# Nanobody variants against a DUF5335 family protein

The starting design was a 125-residue nanobody that met its target, a DUF5335 family protein from Blastocatellia, with all three CDR loops. Every structure and binding effect described here was computed, and none was measured.

Target: MTQKIQKADWADFFNRISQDFLDWETSVQVLGHDSGAQMLSEGLPFNGMTYDNKHGHNSMELNVGFGTDNHQTHNIDEPQEVAFEPNGRGPGGTLDIEDRSGNKTLVSFLHPMPMLVEYVKSEILTIG

Starting binder: QVQLQESGGGLVQAGGSLRLSCAASGRSISYYRMGWFRQAPGKEREFVAAISAAGGRTKYVDSVKGRFTISRDNSKNTVYLEMNSLKPEDTAVYYCGARDILIFRPGDFDDMDYWGQGTQVTVSS

Backbone model:
Amino acid sequence: MTQKIQKADWADFFNRISQDFLDWETSVQVLGHDSGAQMLSEGLPFNGMTYDNKHGHNSMELNVGFGTDNHQTHNIDEPQEVAFEPNGRGPGGTLDIEDRSGNKTLVSFLHPMPMLVEYVKSEILTIG
Amino acid sequence: QVQLQESGGGLVQAGGSLRLSCAASGRSISYYRMGWFRQAPGKEREFVAAISAAGGRTKYVDSVKGRFTISRDNSKNTVYLEMNSLKPEDTAVYYCGARDILIFRPGDFDDMDYWGQGTQVTVSS
Repeated sequence: MTQKIQKADWADFFNRISQDFLDWETSVQVLGHDSGAQMLSEGLPFNGMTYDNKHGHNSMELNVGFGTDNHQTHNIDEPQEVAFEPNGRGPGGTLDIEDRSGNKTLVSFLHPMPMLVEYVKSEILTIG
Repeated sequence: QVQLQESGGGLVQAGGSLRLSCAASGRSISYYRMGWFRQAPGKEREFVAAISAAGGRTKYVDSVKGRFTISRDNSKNTVYLEMNSLKPEDTAVYYCGARDILIFRPGDFDDMDYWGQGTQVTVSS
């Protein structure tokens, strides 16, 4: 069942999913109202999301990837709606964020990656 | 809906070790943040340790840090608590808990949706 997340709960919600979906394999797709679908990333572990509403800001930051040397940051400016569909396009669920322009960012949580993510983290620490 | 069954409790001398297991059935624990809690006689249940669904993050109450280790094996649908350097104050019934990460609800972050029946740990001096 799709759940609309009330704006008053956004900070707590993103804090919660940043802990609960940590290291899940994640895909990020943008559906532009004028430009169609664009895959931003695929197969990277989830590192977290934040909502910044301080000092007149209204933005969200999504982080995926392997450590500080191998991560991607995706920014969503002026988010207007947040919905979460459990077992949507990924078995863990799909986060749907619509911005002021009507573009949708879809974050799909596919499955946990504990062994692969730990191996890559270990290799990064050893090399770096 | 997941069902949880703890095992591995017992009587142990101070300084000893025990390993608790929490076997889950009904659903994969991959969809759950898992935790251990304990309740001593006459006290409220307290948080002991938690582990994220993917296993990459753990949290412990300060009194057990360095002595207890939570782990999970999703392929066996089981969560563990390795308890070392046990003290008499660790005596309690230990409960396994599960929080469904697919359901967001307001409230305490450490609230659990499902609980096991508990296993008694007794540490003698």

Numbering runs sequentially along each chain, without an antibody scheme. In CDR3, I101 lay against target D20, F21 and W24, and L102 against target F21 and G92. Binder F104 rested on target I5, D9, F13 and R16, with a backbone hydrogen bond to Q3. Target R16 also met binder R105, G107 and F109, and sat near the like charge of R99. In CDR1, Y31 covered target W24 and P91, while R33 formed a salt bridge with target D20. CDR2 touched target L22, D23 and P112.

## Variant 1

The binder bearing Y to I at position 31, S to N at 52 and I to V at 103 was predicted to stick far worse than the baseline, here the starting design. It adopted a different pose, with N52 hydrogen bonding to target D23 and N47, and residue 31 leaving target W24 and P91 for P114. The new bonds apparently did not compensate for the rearrangement.

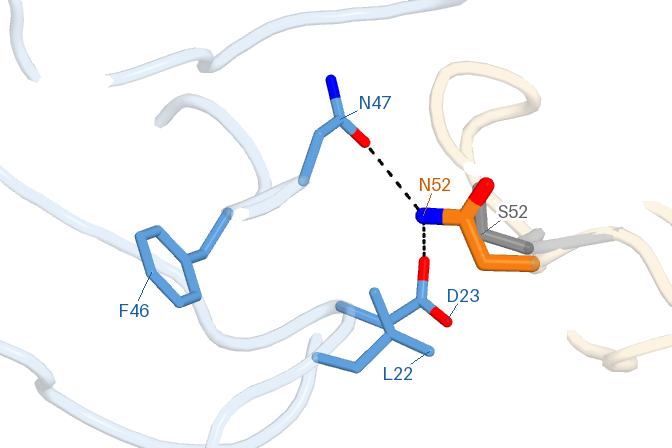
S to N at position 52 near target L22, D23 and N47, with the old binder overlaid on the new pose (old side chain gray, new orange, target blue). The close-ups each come from a single predicted structure, whose polar contacts are dashed; only those that persist from model to model count as bonds in the text.

## Variant 2

In simulations, the variant with G to Y at position 56 and F to K at 104 was predicted to bind far less favorably than the baseline. No reliable pose emerged. Lysine plausibly suited the nonpolar patch at target I5 and F13 poorly.

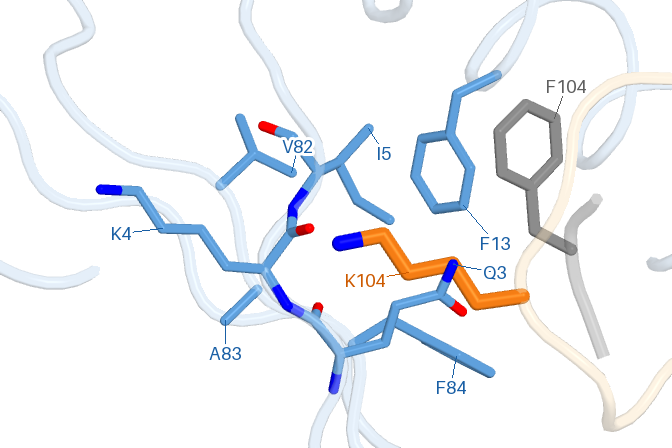
F to K at position 104, overlaid on the baseline pose near target I5 and F13.

## Variant 3

Y to F at position 31 and F to W at 104 left a much weaker predicted binder, with no dependable placement. Both sites stayed aromatic, so the missing hydroxyl or the larger ring near target F13 may have mattered.

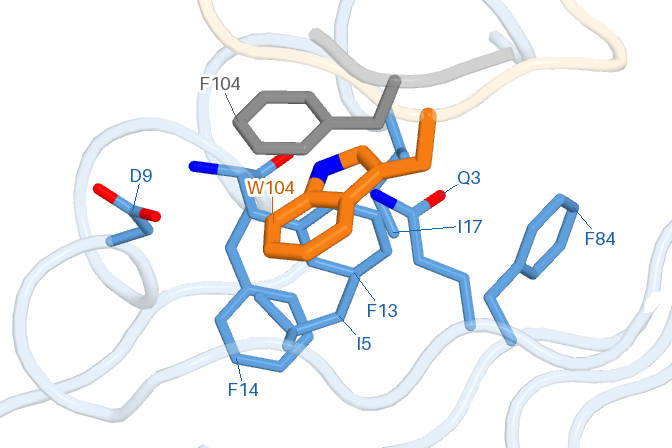
F to W at position 104, overlaid on the baseline pose near target I5, F13 and F84.

## Variant 4

With R to Y at position 99, I to T at 101 and F to L at 104, the binder was expected to stick far worse than the baseline. Its pose was uncertain. Reduced nonpolar surface against target F21 and F13 was one possible cause.

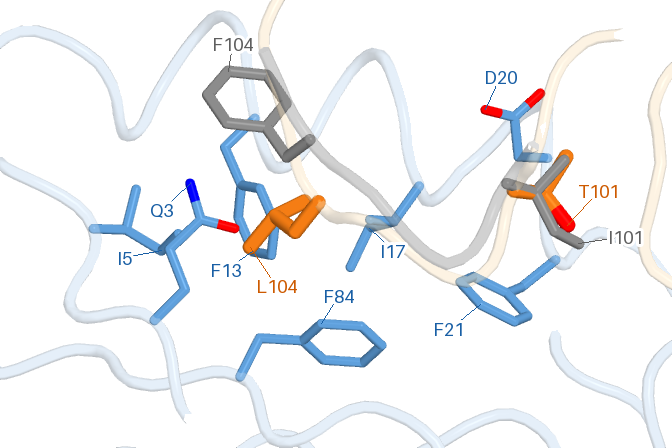
F to L at position 104 and I to T at 101, overlaid on the baseline pose near target F13 and F21.

## Variant 5

The variant with Y to W at position 31, A to K at 53 and R to H at 57 was computed to bind far less favorably and found no convincing pose. Binder Y31 and A53 had both bordered target W24, where larger side chains may have been crowded.

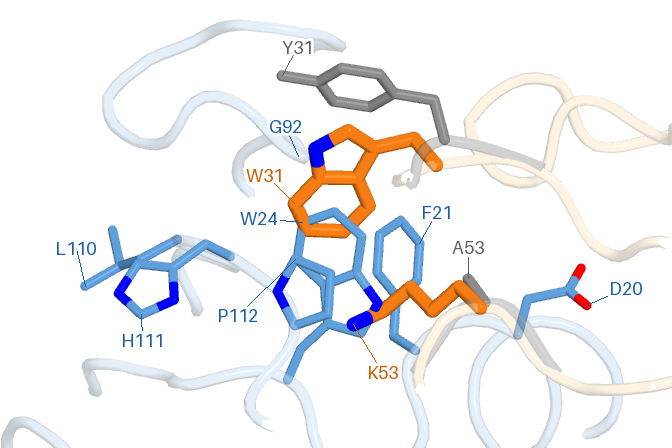
Y to W at position 31 and A to K at 53, overlaid on the baseline pose near target W24 and P112.

## Variant 6

Y to F at position 31 and F to P at 109 greatly weakened predicted binding. Proline removed the ring that had rested on target R16 and Q19, but without a trustworthy pose the cause stayed open.

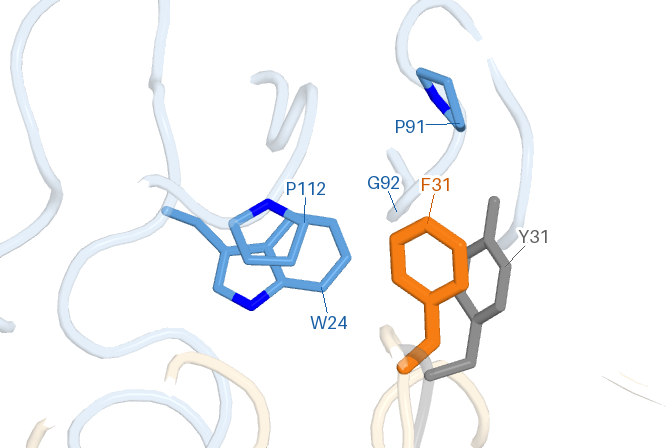
Y to F at position 31, overlaid on the baseline pose near target W24 and P91.

## Variant 7

The binder bearing D to P at position 108 was predicted to stick better and became the baseline. Both residues only grazed target R16, so contacts did not explain the gain. Proline may have favored a useful CDR3 shape, or losing aspartate may itself have helped.

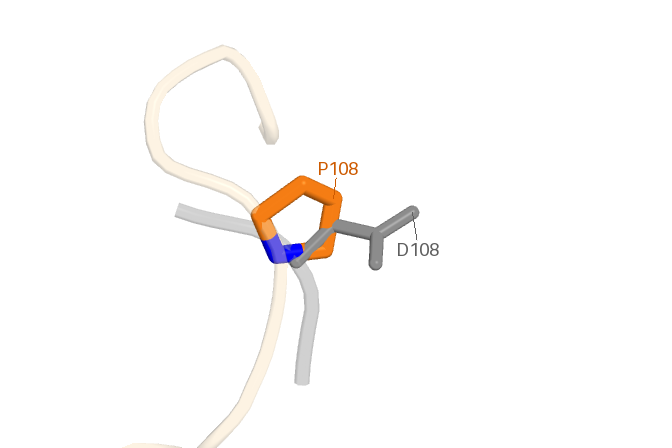
D to P at position 108, with no target residue close enough to draw.

## Variant 8

In simulations, S to L at position 30, Y to S at 31 and L to S at 102 made predicted binding far less favorable. The pose shifted, S31 only brushed target W24 and P91, and residue 102 traded target F21 and G92 for P86. The serines were probably too small and polar to cover this surface.

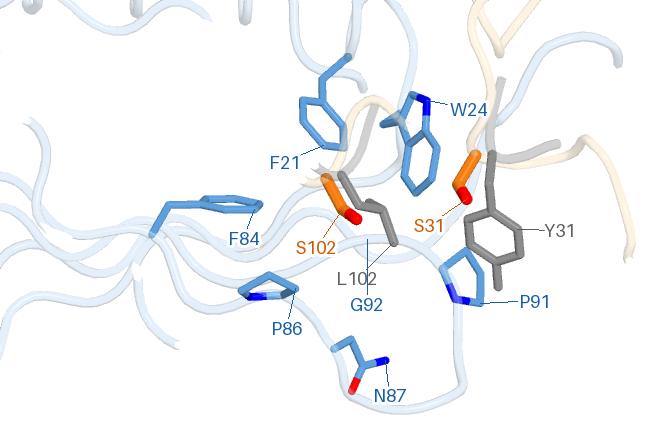
L to S at position 102 and Y to S at 31, near target F21, W24 and P86.

## Variant 9

I to Y at position 101, L to M at 102 and F to W at 109 left a much weaker predicted binder that could not be placed reliably. Binder I101 and L102 had shared target F21, where the added bulk may not have fitted.

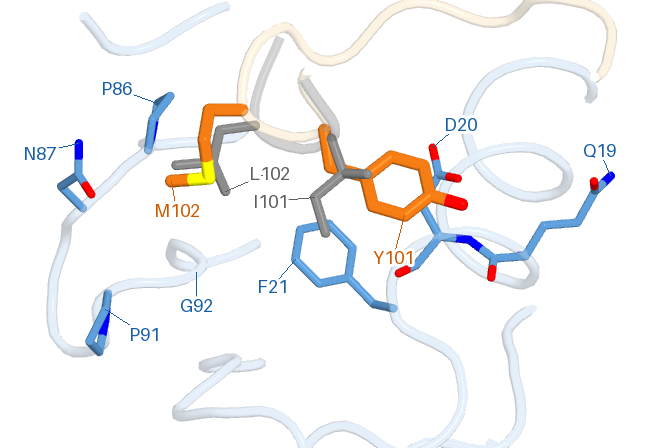
I to Y at position 101 and L to M at 102, overlaid on the baseline pose near target D20 and F21.

## Variant 10

The binder bearing S to R at position 30, A to G at 54 and F to H at 104 was expected to stick far worse. Its pose was unresolved. Glycine removed a methyl group near target P112, and polar histidine may have been a poorer partner for target F13.

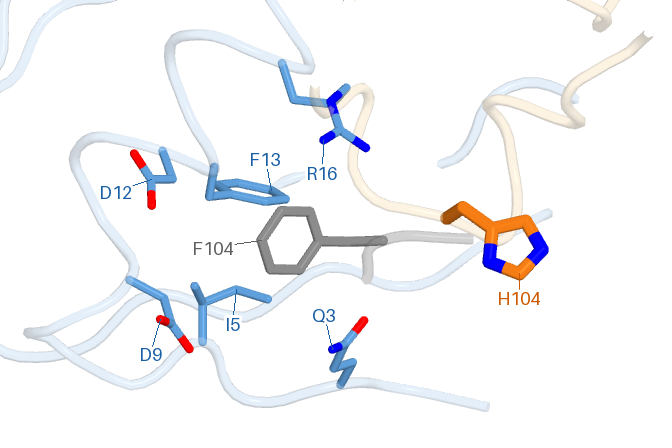
F to H at position 104, overlaid on the baseline pose near target D9, F13 and R16.

## Variant 11

The variant with A to P at position 54, L to I at 102 and P to V at 108 was modelled as binding far less favorably, with no credible pose. Altered loop shapes or different branching beside target F21 could have been responsible.

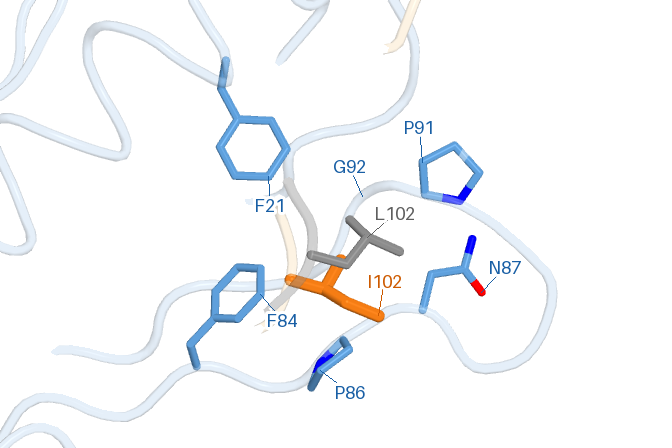
L to I at position 102, near target F21, P86 and G92.

## Variant 12

S to Y at position 52 and R to N at 105 greatly weakened predicted binding and left the pose in doubt. Binder S52 had skimmed target Q19, perhaps leaving little room for tyrosine. Replacing R105 may also have disturbed its backbone hydrogen bond to target R16.

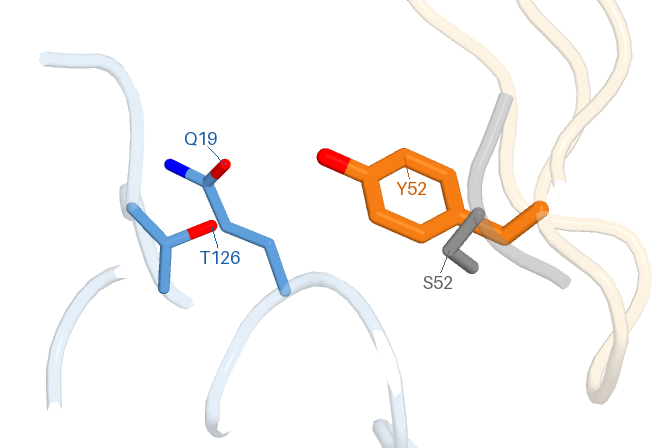
S to Y at position 52, near target Q19 and T126.

## Variant 13

The binder bearing S to D at position 28, Y to I at 31 and R to Y at 99 was predicted to stick better, and all three mutations joined the baseline. Binder D28 made no lasting contact, and I31 touched target W24 and P91 only lightly. Binder Y99 replaced a like-charge approach to target R16 with a hydrogen bond, a plausible benefit that was not tested alone.

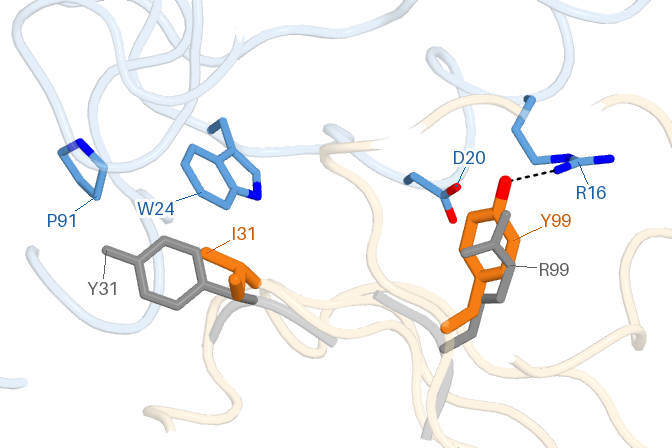
Y to I at position 31 and R to Y at 99, near target R16, W24 and P91.

## Variant 14

The variant with Y to R at position 99, I to P at 101 and I to R at 103 was predicted to bind less favorably than the baseline. Binder R99 gained a salt bridge to target D20 but again faced the positive charge of target R16, losing the hydrogen bond. Binder P101 kept target D20 and F21 but not W24, and binder F104 lost its backbone bond to target Q3.

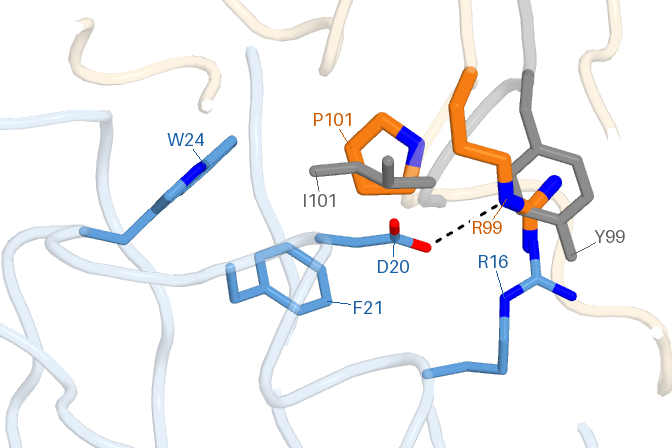
I to P at position 101 and Y to R at 99, near target R16, D20 and F21.

## Variant 15

I to R at position 103 alone left a much weaker predicted binder with no settled pose. Isoleucine had scarcely touched target Q3, so direct contacts did not explain the loss.

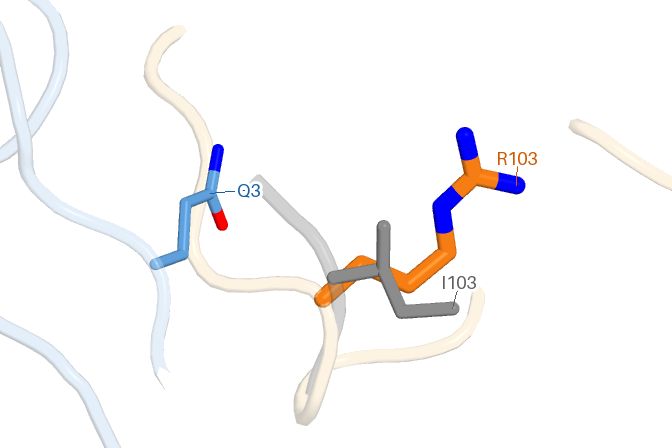
I to R at position 103, overlaid on the baseline pose near target Q3.

## Variant 16

The binder bearing I to P at position 101 and P to N at 108 was predicted to stick better and became the baseline. In a shifted pose, P101 kept only target F21, while N108 stayed peripheral. Binder I31 settled onto target W24 and binder R33 hydrogen bonded to target Q19, although binder A54 lost its packing and Y99 its hydrogen bond. The gain may have come from this overall reseating.

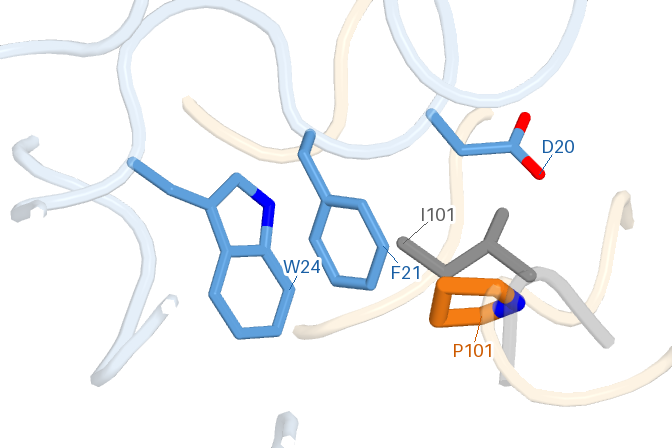
I to P at position 101, near target D20, F21 and W24.

## Variant 17

The variant with I to V at position 31 and A to Y at 54 was computed to bind far less favorably and lacked a reliable pose. Valine offered less surface to target W24 and P91, and tyrosine may have crowded the target stretch from P112 to M115.

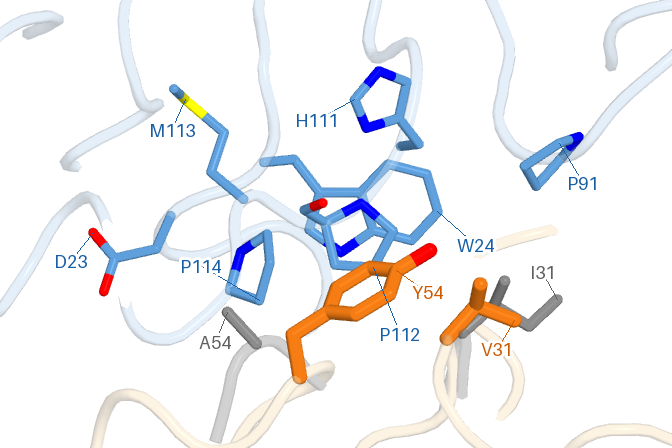
A to Y at position 54 and I to V at 31, overlaid on the baseline pose near target W24, P91 and P112.

## The final design

Variant 16 was the best overall, carrying D28, I31, Y99, P101 and N108. It had a confidently modelled interface and was predicted to bind far better than the start.

Final binder: QVQLQESGGGLVQAGGSLRLSCAASGRDISIYRMGWFRQAPGKEREFVAAISAAGGRTKYVDSVKGRFTISRDNSKNTVYLEMNSLKPEDTAVYYCGAYDPLIFRPGNFDDMDYWGQGTQVTVSS

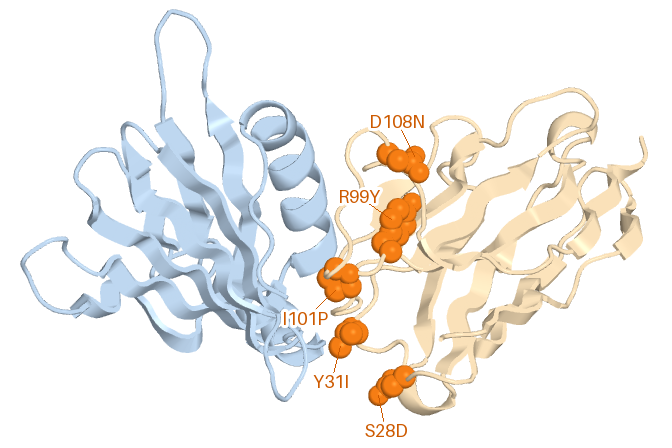
The final complex, with the target pale blue, the binder pale orange and side chains changed from the start as orange spheres.

## What the target wants

The predictions favored nonpolar side chains of well-matched size on the target's aromatic surface. In the final model, binder I31 lay on target W24 and P91, P101 on target F21, L102 on target F84, P86 and G92, and both F104 and F109 on target F13.

Polar contacts centered on target R16, which met an uncharged binder Y99, made backbone hydrogen bonds with binder D100 and D111, and formed a salt bridge with binder D113. Binder R33 and R57 supplied positive partners for target D20 and D23.

The predictions disfavored arginine at binder position 103. Every variant that replaced binder S52, A54, L102, F104 or F109 also fared far worse, though always with accompanying mutations, so keeping those residues is a reasonable precaution and not a demonstrated requirement.